# Reshaping a nanobody against a PIG-L family deacetylase

The target is a PIG-L family deacetylase from Chloroflexota: MAESALGKPDWSNVQRALVIMAHPDDPDFTCAGTVIQMARQGIEVTYMILTNGDKGNHNPEITRNQLIAMRKIEQRNAAQLCGVKQVLFMGEEDGFLRPTRSIRKRVTREIRRIRPELIICPHPDRYLVGEGYINHPDHRNAGLVALEAIFPAADNPMFYPDMADEGYLPHKISQLYVVGHEQPNVEIDITDDINQKIQAILCHTSQIANPEEAPQRWRERWGETQPDGSVRYFERFRVMRFDR

The starting nanobody, numbered sequentially like the target: QVQLVESGGGSVQAGGSLRLSCAASGSTSNIYTMGWFRQAPGKEREGVAALFTFVDFTYYADSVKGRFTVSLDNAKNTVYLQMNSLKPEDTALYYCAASRLVIQNLLRPKQYAYWGQGTQVTVSA

Folding the sequences together gives this model.
């Protein structure tokens, strides 16, 4: 029993990856170890953050617009530590992300422009987590936005034919990585990258109340003790591969 | 690779005014927090005033609120400290500091990576 059937990543044909997430800091908590490894192998990683994070924790002396500006800088700083090439901010309101035609078109344009072989996105169909947590609606809606942009929109020339005049031709990704899935099939050992992941998370200074103490709690929560007594760290994904 | 150069210090009578300047040079495009600190003889360095470079937000120590104003000229990469109604207890070596981080506790010196050499302010009774 307990034998992991989880596979390993296959990035042999991946040159460009796109990470689509709901809020600033989401990539750093969910996949920074994976992104650090991708960047180290020469994969060009782009972050796309759909909302402006304006409902996050903040000093009450900070206005909403100041928080938005602050969180963009924090995400760029974290992305730089992970070796990320570019961060795109789509500007949707935190807490109210919806899979509209407008945001789908904008995400489709970027998928066609970037031409990623691999996209990472949130789980589009998870409402409840365990017995004590309601999943944030922006997370599942970010997953829906990503999926609908990936297929059929980005792949089908009849979606947004005006984009061809702009040079944004149809594009089909080869791999989809879903974070936060109950049935992962790929795991990535990030033990050698955990320190750098934690430093990326710490860039989100507006959201981390106890930056001196939080790293220890994260290590305790995320660490998995091995039979030999060592502690290892993993990021796990539900992966789909699209060969045809 | 940020260099900070303070100027504008000097001697003044109590009740007077001075304006300090801090010119930043080098790789300044990703400096997000700047502040003024001071250190009197025999005392610890303390935060005076600070601001963010990317939005209009300023923060002051209680001891200087209403008397000091911090401001930024982004075109010149220069931060200013206008000091009015000066008191003898304002006598100190004043330092400019900068950070590539968005600092949440803006008057905490340990949060700042770049420092100037300081400019002396002396307020006589």
């Amino acid at each position: 029993m307990a034998e992991s059937a989880l596979g390993k990543p296959d990035w042999s044909n991946v040159q460009r990856a796109l990470v689509i997430m709901a809020h600033p800091d989401d990539p750093d908590f969910t996949c920074a170890g994976t992104v650090i490894q991708m960047a180290r192998q020469g994969i060009e990683v782009t972050y796309m953050i759909l909302t402006n994070g304006d409902k996050g924790n903040h000093n009450p002396e900070i206005t909403r617009n100041q928080l938005i500006a602050m969180r963009k800088i924090e995400q760029r700083n974290a992305a730089q530590l992970c070796g990320v090439k570019q961060v795109l901010f789509m500007g949707e309101e935190d807490g109210f992300l919806r899979p509209t035609r407008s945001i789908r078109k904008r995400v489709t344009r970027e998928i066609r422009r970037i031409r990623p072989e691999l996209i990472i996105c949130p789980h589009p169909d998870r409402y409840l987590v365990g017995e004590g947590y309601i999943n944030h609606p922006d997370h599942r809606n970010a997953g829906l936005v990503a999926l609908e942009a990936i297929f059929p929109a980005a792949d089908n020339p009849m979606f947004y034919p005006d984009m061809a005049d702009e040079g944004y031709l149809p594009h089909k990704i080869s791999q989809l990585y879903v974070v936060g899935h109950e049935q992962p099939n790929v795991e990535i050992d990030i033990t050698d990258d955990i320190n750098q992941k934690i430093q990326a998370i710490l860039c989100h200074t507006s959201q981390i109340a106890n930056p001196e103490e939080a790293p220890q709690r994260w290590r305790e929560r995320w660490g998995e003790t091995q039979p030999d007594g060592s502690v290892r760290y993993f990021e796990r994904f539900r992966v789909m591969r699209f060969d045809r | 690779q940020v260099q900070l150069v303070e100027s504008g210090g000097g001697s003044v009578q109590a009740g007077g005014s001075l304006r300090l300047s801090c010119a930043a040079s080098g790789s300044t495009s990703n400096i997000y927090t700047m502040g003024w600190f001071r250190q009197a003889p025999g005392k610890e360095r303390e935060g005076v005033a600070a601001l963010f470079t990317f939005v209009d937000f300023t923060y002051y120590a209680d001891s200087v609120k209403g008397r000091f104003t911090v401001s930024l000229d982004n075109a010149k990469n220069t931060v200013y400290l206008q000091m009015n109604s000066l008191k003898p207890e304002d006598t100190a070596l004043y330092y400019c500091a900068a950070s590539r981080l968005v600092i949440q506790n803006l008057l905490r010196p340990k949060q700042y990576a770049y420092w100037g050499q300081g400019t002396q302010v002396t307020v006589s009774a």

All structures and effects described here are model predictions, untested by experiment.

## Variant 1

After changing F to Y at position 52 and Y to F at position 112, predicted binding improves. In the binder's CDR2, Y52 rests against target M70 as the phenylalanine did, while CDR3 position 112 has no stable contact in either form. Binder F57 also loses its contact with target Q66. These contacts do not explain the gain, and neither change can be credited alone. Both are kept, making this design the template for further changes.

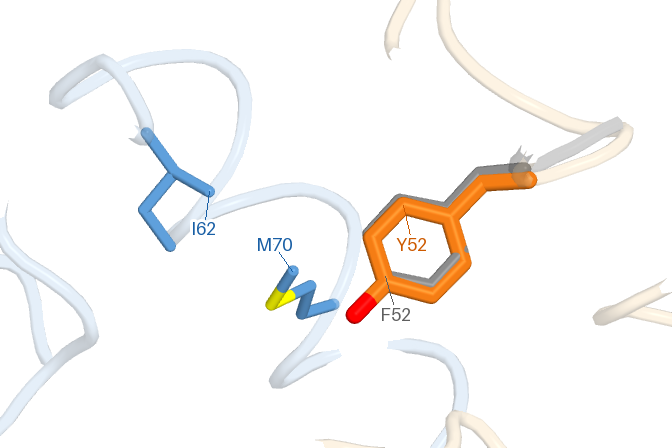
F to Y at position 52 near target I62 and M70, with the old side chain gray, the new one orange and target residues blue. Each close-up shows one of several predicted models, with close polar atoms joined by dashes; the text follows the consensus of the predictions, so the two can differ.

## Variant 2

With V to T at position 102, the modelled interaction gains strength over the template. This CDR3 valine lay against target M70 and I73 and hydrogen-bonded through its backbone to target T205. Threonine keeps all of that, adds contact with target E74, and forms side-chain hydrogen bonds to E74 and T205. It has nearly valine's shape, with a hydroxyl replacing a methyl, so it probably satisfies these polar neighbors without disturbing the fit. T102 joins the template.

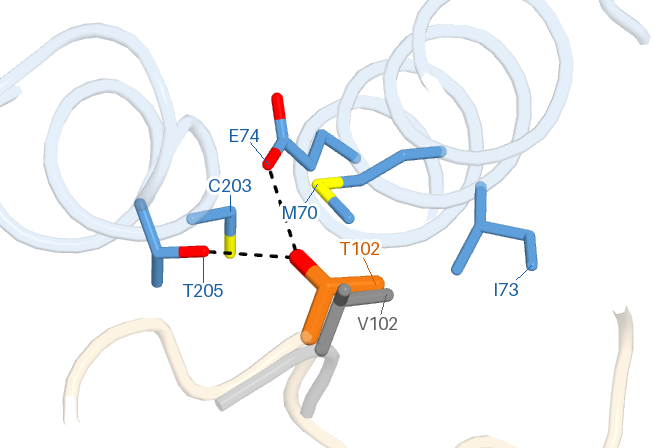
V to T at position 102, with target M70, I73, E74, C203 and T205.

## Variant 3

Changing Y to Q at position 32 lowers predicted affinity. This CDR1 residue touches I73, on a target helix, both before and after. A flexible, polar glutamine probably covers that hydrophobic side chain less well than a broad aromatic ring. The template keeps Y32.

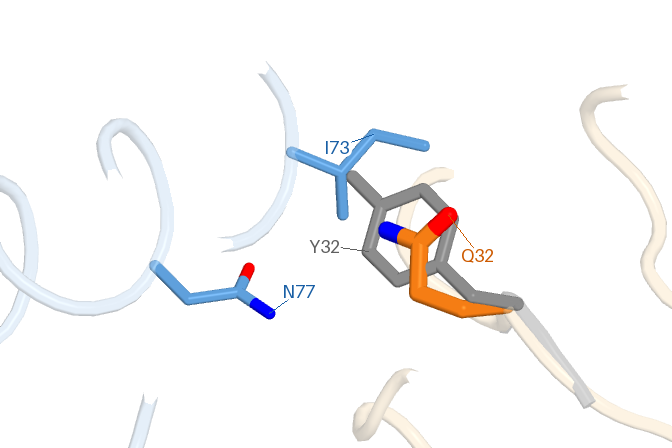
Y to Q at position 32, with target I73 and N77.

## Variant 4

The binder with Y to A at position 52 and T to V at position 102 is predicted to be a much weaker hit than the template. A52 no longer reaches target M70, and V102 lacks the side-chain hydrogen bonds to target E74 and T205. Neighbors shift too: binder F57 trades target E61 for M70, and binder Q104 leaves T205 for I62 and M70. Undoing variant 2 should cost something, but the size of the drop suggests that losing the ring at 52 also matters. Neither change is kept.

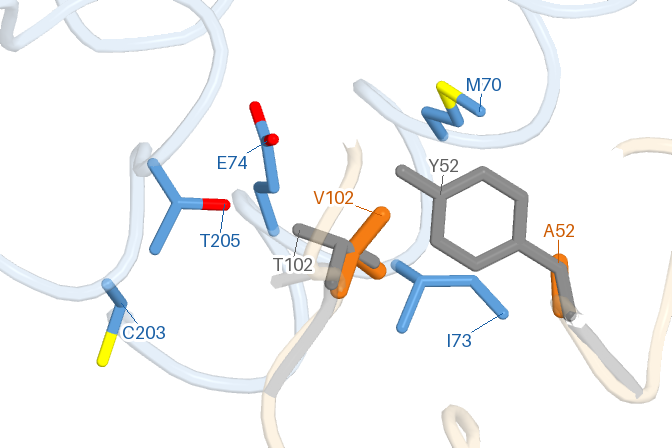
Y to A at position 52 and T to V at position 102, with target M70, I73, E74, C203 and T205.

## Variant 5

Computed affinity following F to E at position 57 turns out far lower. In the template, this CDR2 ring lies against E61 and I62 in a target loop, whereas the variant cannot be placed reliably on the target. Glutamate plausibly removes cover from I62 while bringing a negative charge close to E61. F57 stays.

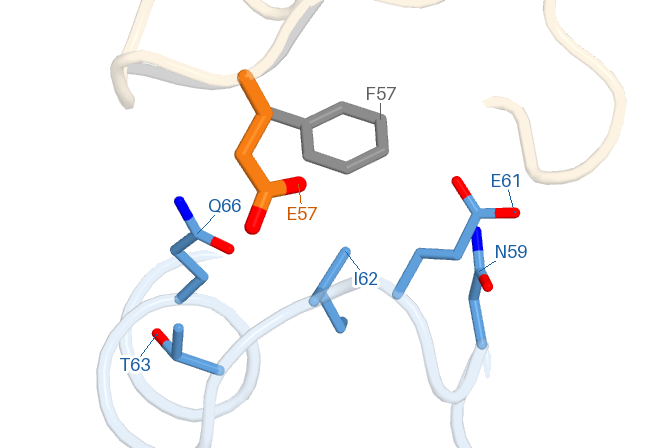
F to E at position 57, laid onto the earlier design's pose, with target N59, E61, I62, T63 and Q66.

## Variant 6

Changing Y to I at position 32 greatly weakens predicted binding. The tyrosine leaned on target I73, and with isoleucine no dependable binding arrangement emerges. Taken with variant 3, this suggests that the position needs the reach or flat face of a ring, and that hydrophobicity alone is insufficient. The change is dropped.

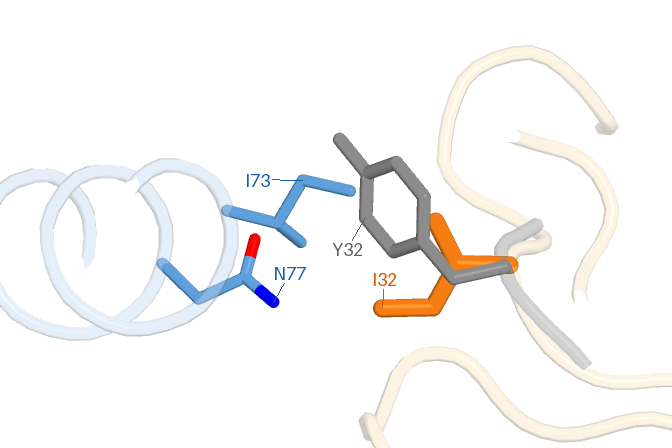
Y to I at position 32, with target I73 and N77.

## Variant 7

After Y to F at position 52 and Q to A at position 104, predicted binding remains comparable. F52 preserves the contact with target M70. In CDR3, Q104 hydrogen-bonded to target T205 and lay against T205 and S206, while alanine only grazes target N59, I62 and M70. Unless the changes offset each other, neither the hydroxyl at 52 nor the glutamine's hydrogen bond appears essential. The template is unchanged.

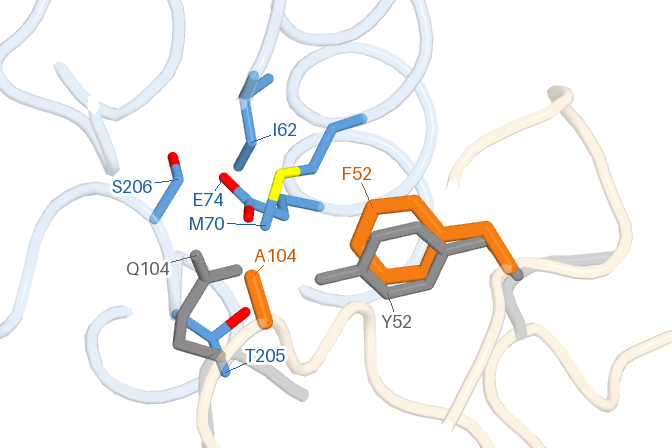
Y to F at position 52 and Q to A at position 104, with target I62, M70, E74, T205 and S206.

## Variant 8

With T to I at position 102 and Q to L at position 104, the modelled interaction loses much of the template's strength. The original residues hydrogen-bonded to target T205, and T102 also to E74. Their replacements have no side-chain polar groups, and the variant's position on the target is uncertain. Lost hydrogen bonds or crowding could be responsible, but the two changes cannot be separated. Both are discarded.

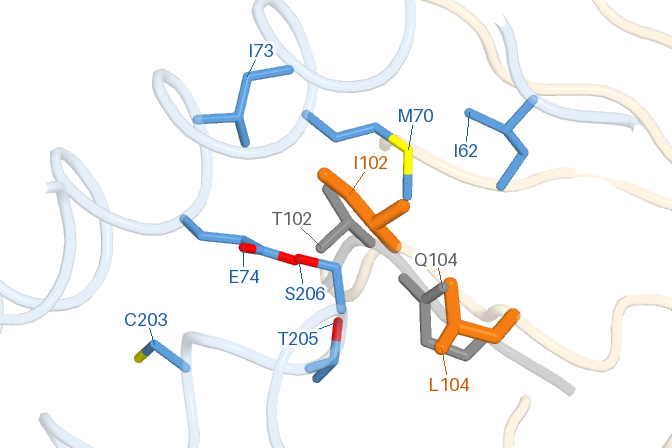
T to I at position 102 and Q to L at position 104, with target I62, M70, I73, E74, C203, T205 and S206.

## Variant 9

Changing D to N at position 56 and L to E at position 107 raises predicted affinity. In CDR2, N56 retains the hydrogen bond from the binder's backbone to target Q66, while CDR3 position 107 has no lasting target contact before or after. The new contacts are elsewhere: binder L101 meets target C203, and binder R108 meets target P211. CDR3 may settle more favorably, though which change is responsible is unknown. Both enter the template.

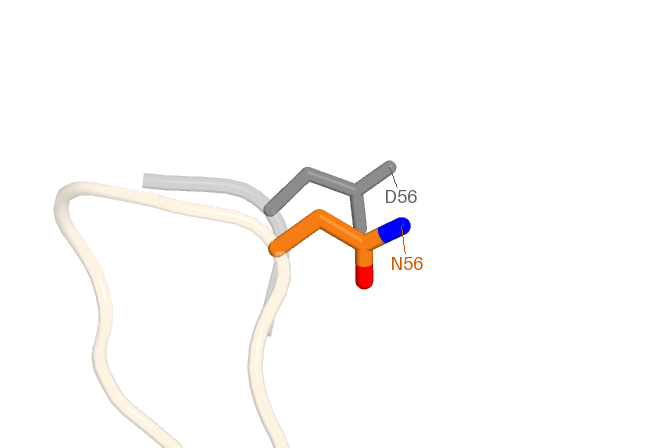
D to N at position 56, with no target residue close enough to be drawn.

## Variant 10

The binder with F to H at position 57 and R to Y at position 108 is predicted to be a comparable hit to the template. H57 still lies against target E61 and I62, and Y108 takes over the arginine's contacts with P211 and E212 in another target loop. Unlike the glutamate of variant 5, histidine preserves a flat ring, which may be what position 57 needs. Positive charge at 108 seems dispensable in this pairing. The template retains F57 and R108.

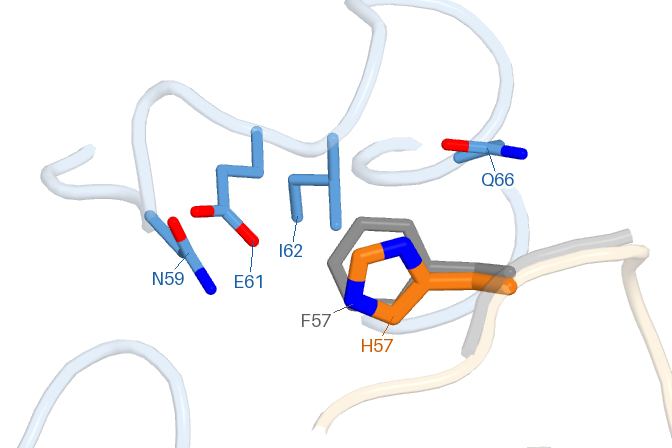
F to H at position 57, with target N59, E61, I62 and Q66.

## Variant 11

Expected affinity following L to Y at position 101 turns out much lower. This CDR3 leucine fits against target C203 and T205. Tyrosine keeps C203 but exchanges T205 for target N77, suggesting that the longer, rigid side chain cannot occupy the same space. L101 stays.

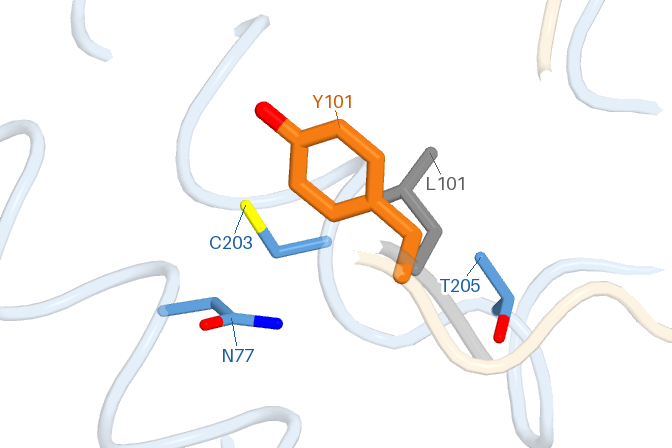
L to Y at position 101, with target N77, C203 and T205.

## Variant 12

Changing T to S at position 102 and Q to M at position 104 sharply weakens predicted binding. The template's contacts around target E74 and T205 give way to a complex that cannot be modelled with confidence. Serine retains a hydroxyl but lacks threonine's methyl, which may help it sit against target M70 and I73. Methionine lacks glutamine's amide and, like leucine in variant 8, puts a sizeable nonpolar group at 104. Either could be at fault, and neither is kept.

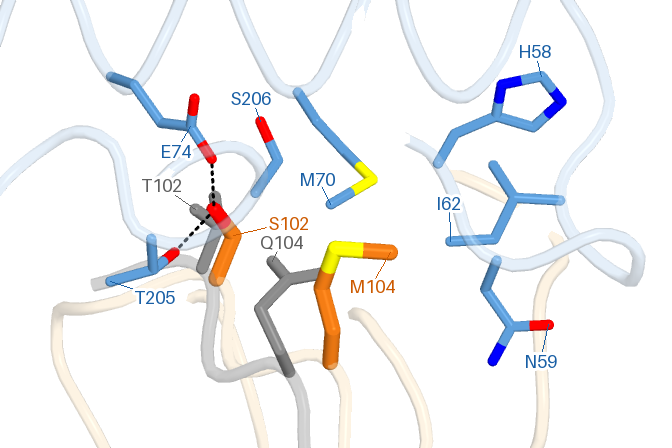
T to S at position 102 and Q to M at position 104, with target H58, N59, I62, M70, E74, T205 and S206.

## Variant 13

After Y to V at position 32 and R to Q at position 108, predicted binding deteriorates markedly. V32 still touches target I73, while Q108 keeps target P211 but loses E212. The drop fits the earlier results of removing the ring at 32, although the shorter reach at 108 may contribute. The template stands.

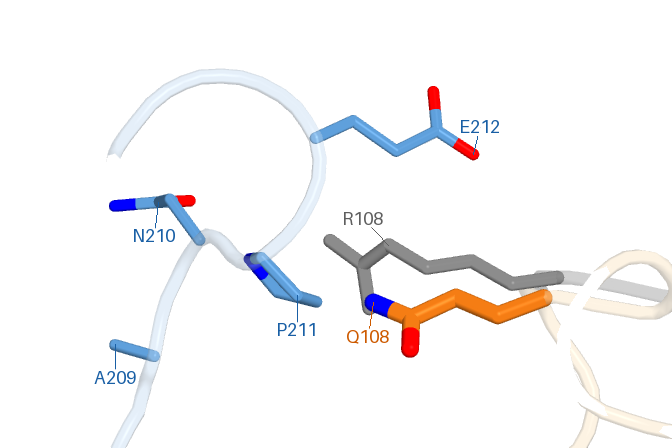
R to Q at position 108, with target A209, N210, P211 and E212.

## Variant 14

With Y to I at position 52 and Q to E at position 104, the modelled interaction is far weaker than the template's. I52 still touches target M70, but E104 leaves target T205 and S206 to hydrogen-bond with N59 and lie against I62. Binder T102 loses M70, and binder R108 gains a hydrogen bond to the backbone of target A209. The missing ring, or a new negative charge near target E74, may drive this rearrangement. Neither change is adopted.

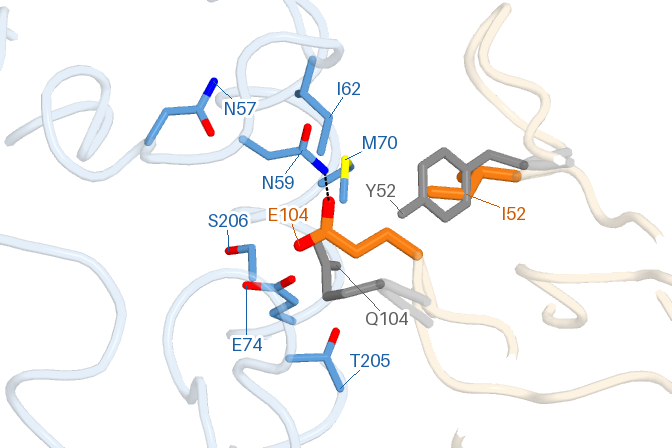
Y to I at position 52 and Q to E at position 104, with target N57, N59, I62, M70, E74, T205 and S206.

## The resulting design

The best design is variant 9, which carries Y52, N56, T102, E107 and F112. It is predicted to bind far better than the starting nanobody, with moderate confidence in the modelled interface.

Its sequence is: QVQLVESGGGSVQAGGSLRLSCAASGSTSNIYTMGWFRQAPGKEREGVAALYTFVNFTYYADSVKGRFTVSLDNAKNTVYLQMNSLKPEDTALYYCAASRLTIQNLERPKQFAYWGQGTQVTVSA

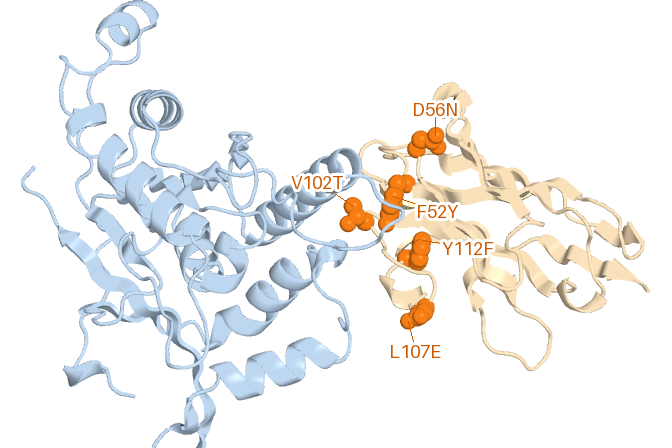
The final complex, with the target pale blue, the binder pale orange and side chains that differ from the start as orange spheres.

## What the target wants from a binder

The predictions favor aromatic cover for the target helix bearing A69, M70 and I73. That means tyrosine at binder position 32 and tyrosine or phenylalanine at 52, alongside F54, which was never varied. Position 57 appears to need a ring, phenylalanine or possibly histidine, against target E61 and I62. Binder V55 and the backbone of N56 engage target Q66.

In CDR3, the predictions favor threonine at 102, combining a compact hydrophobic fit with hydrogen bonds to target E74 and T205, and leucine at 101 against C203 and T205. The backbone of binder R100 hydrogen-bonds to target N77. Glutamine suits position 104, with alanine apparently tolerated, and arginine or possibly tyrosine at 108 spans target P211 and E212.

The predictions argue against removing the rings at 32 and 52, placing glutamate at 57, or enlarging 101 to tyrosine. Isoleucine or serine at 102 and leucine, methionine or glutamate at 104 also look unfavorable, though each was tried only alongside another change.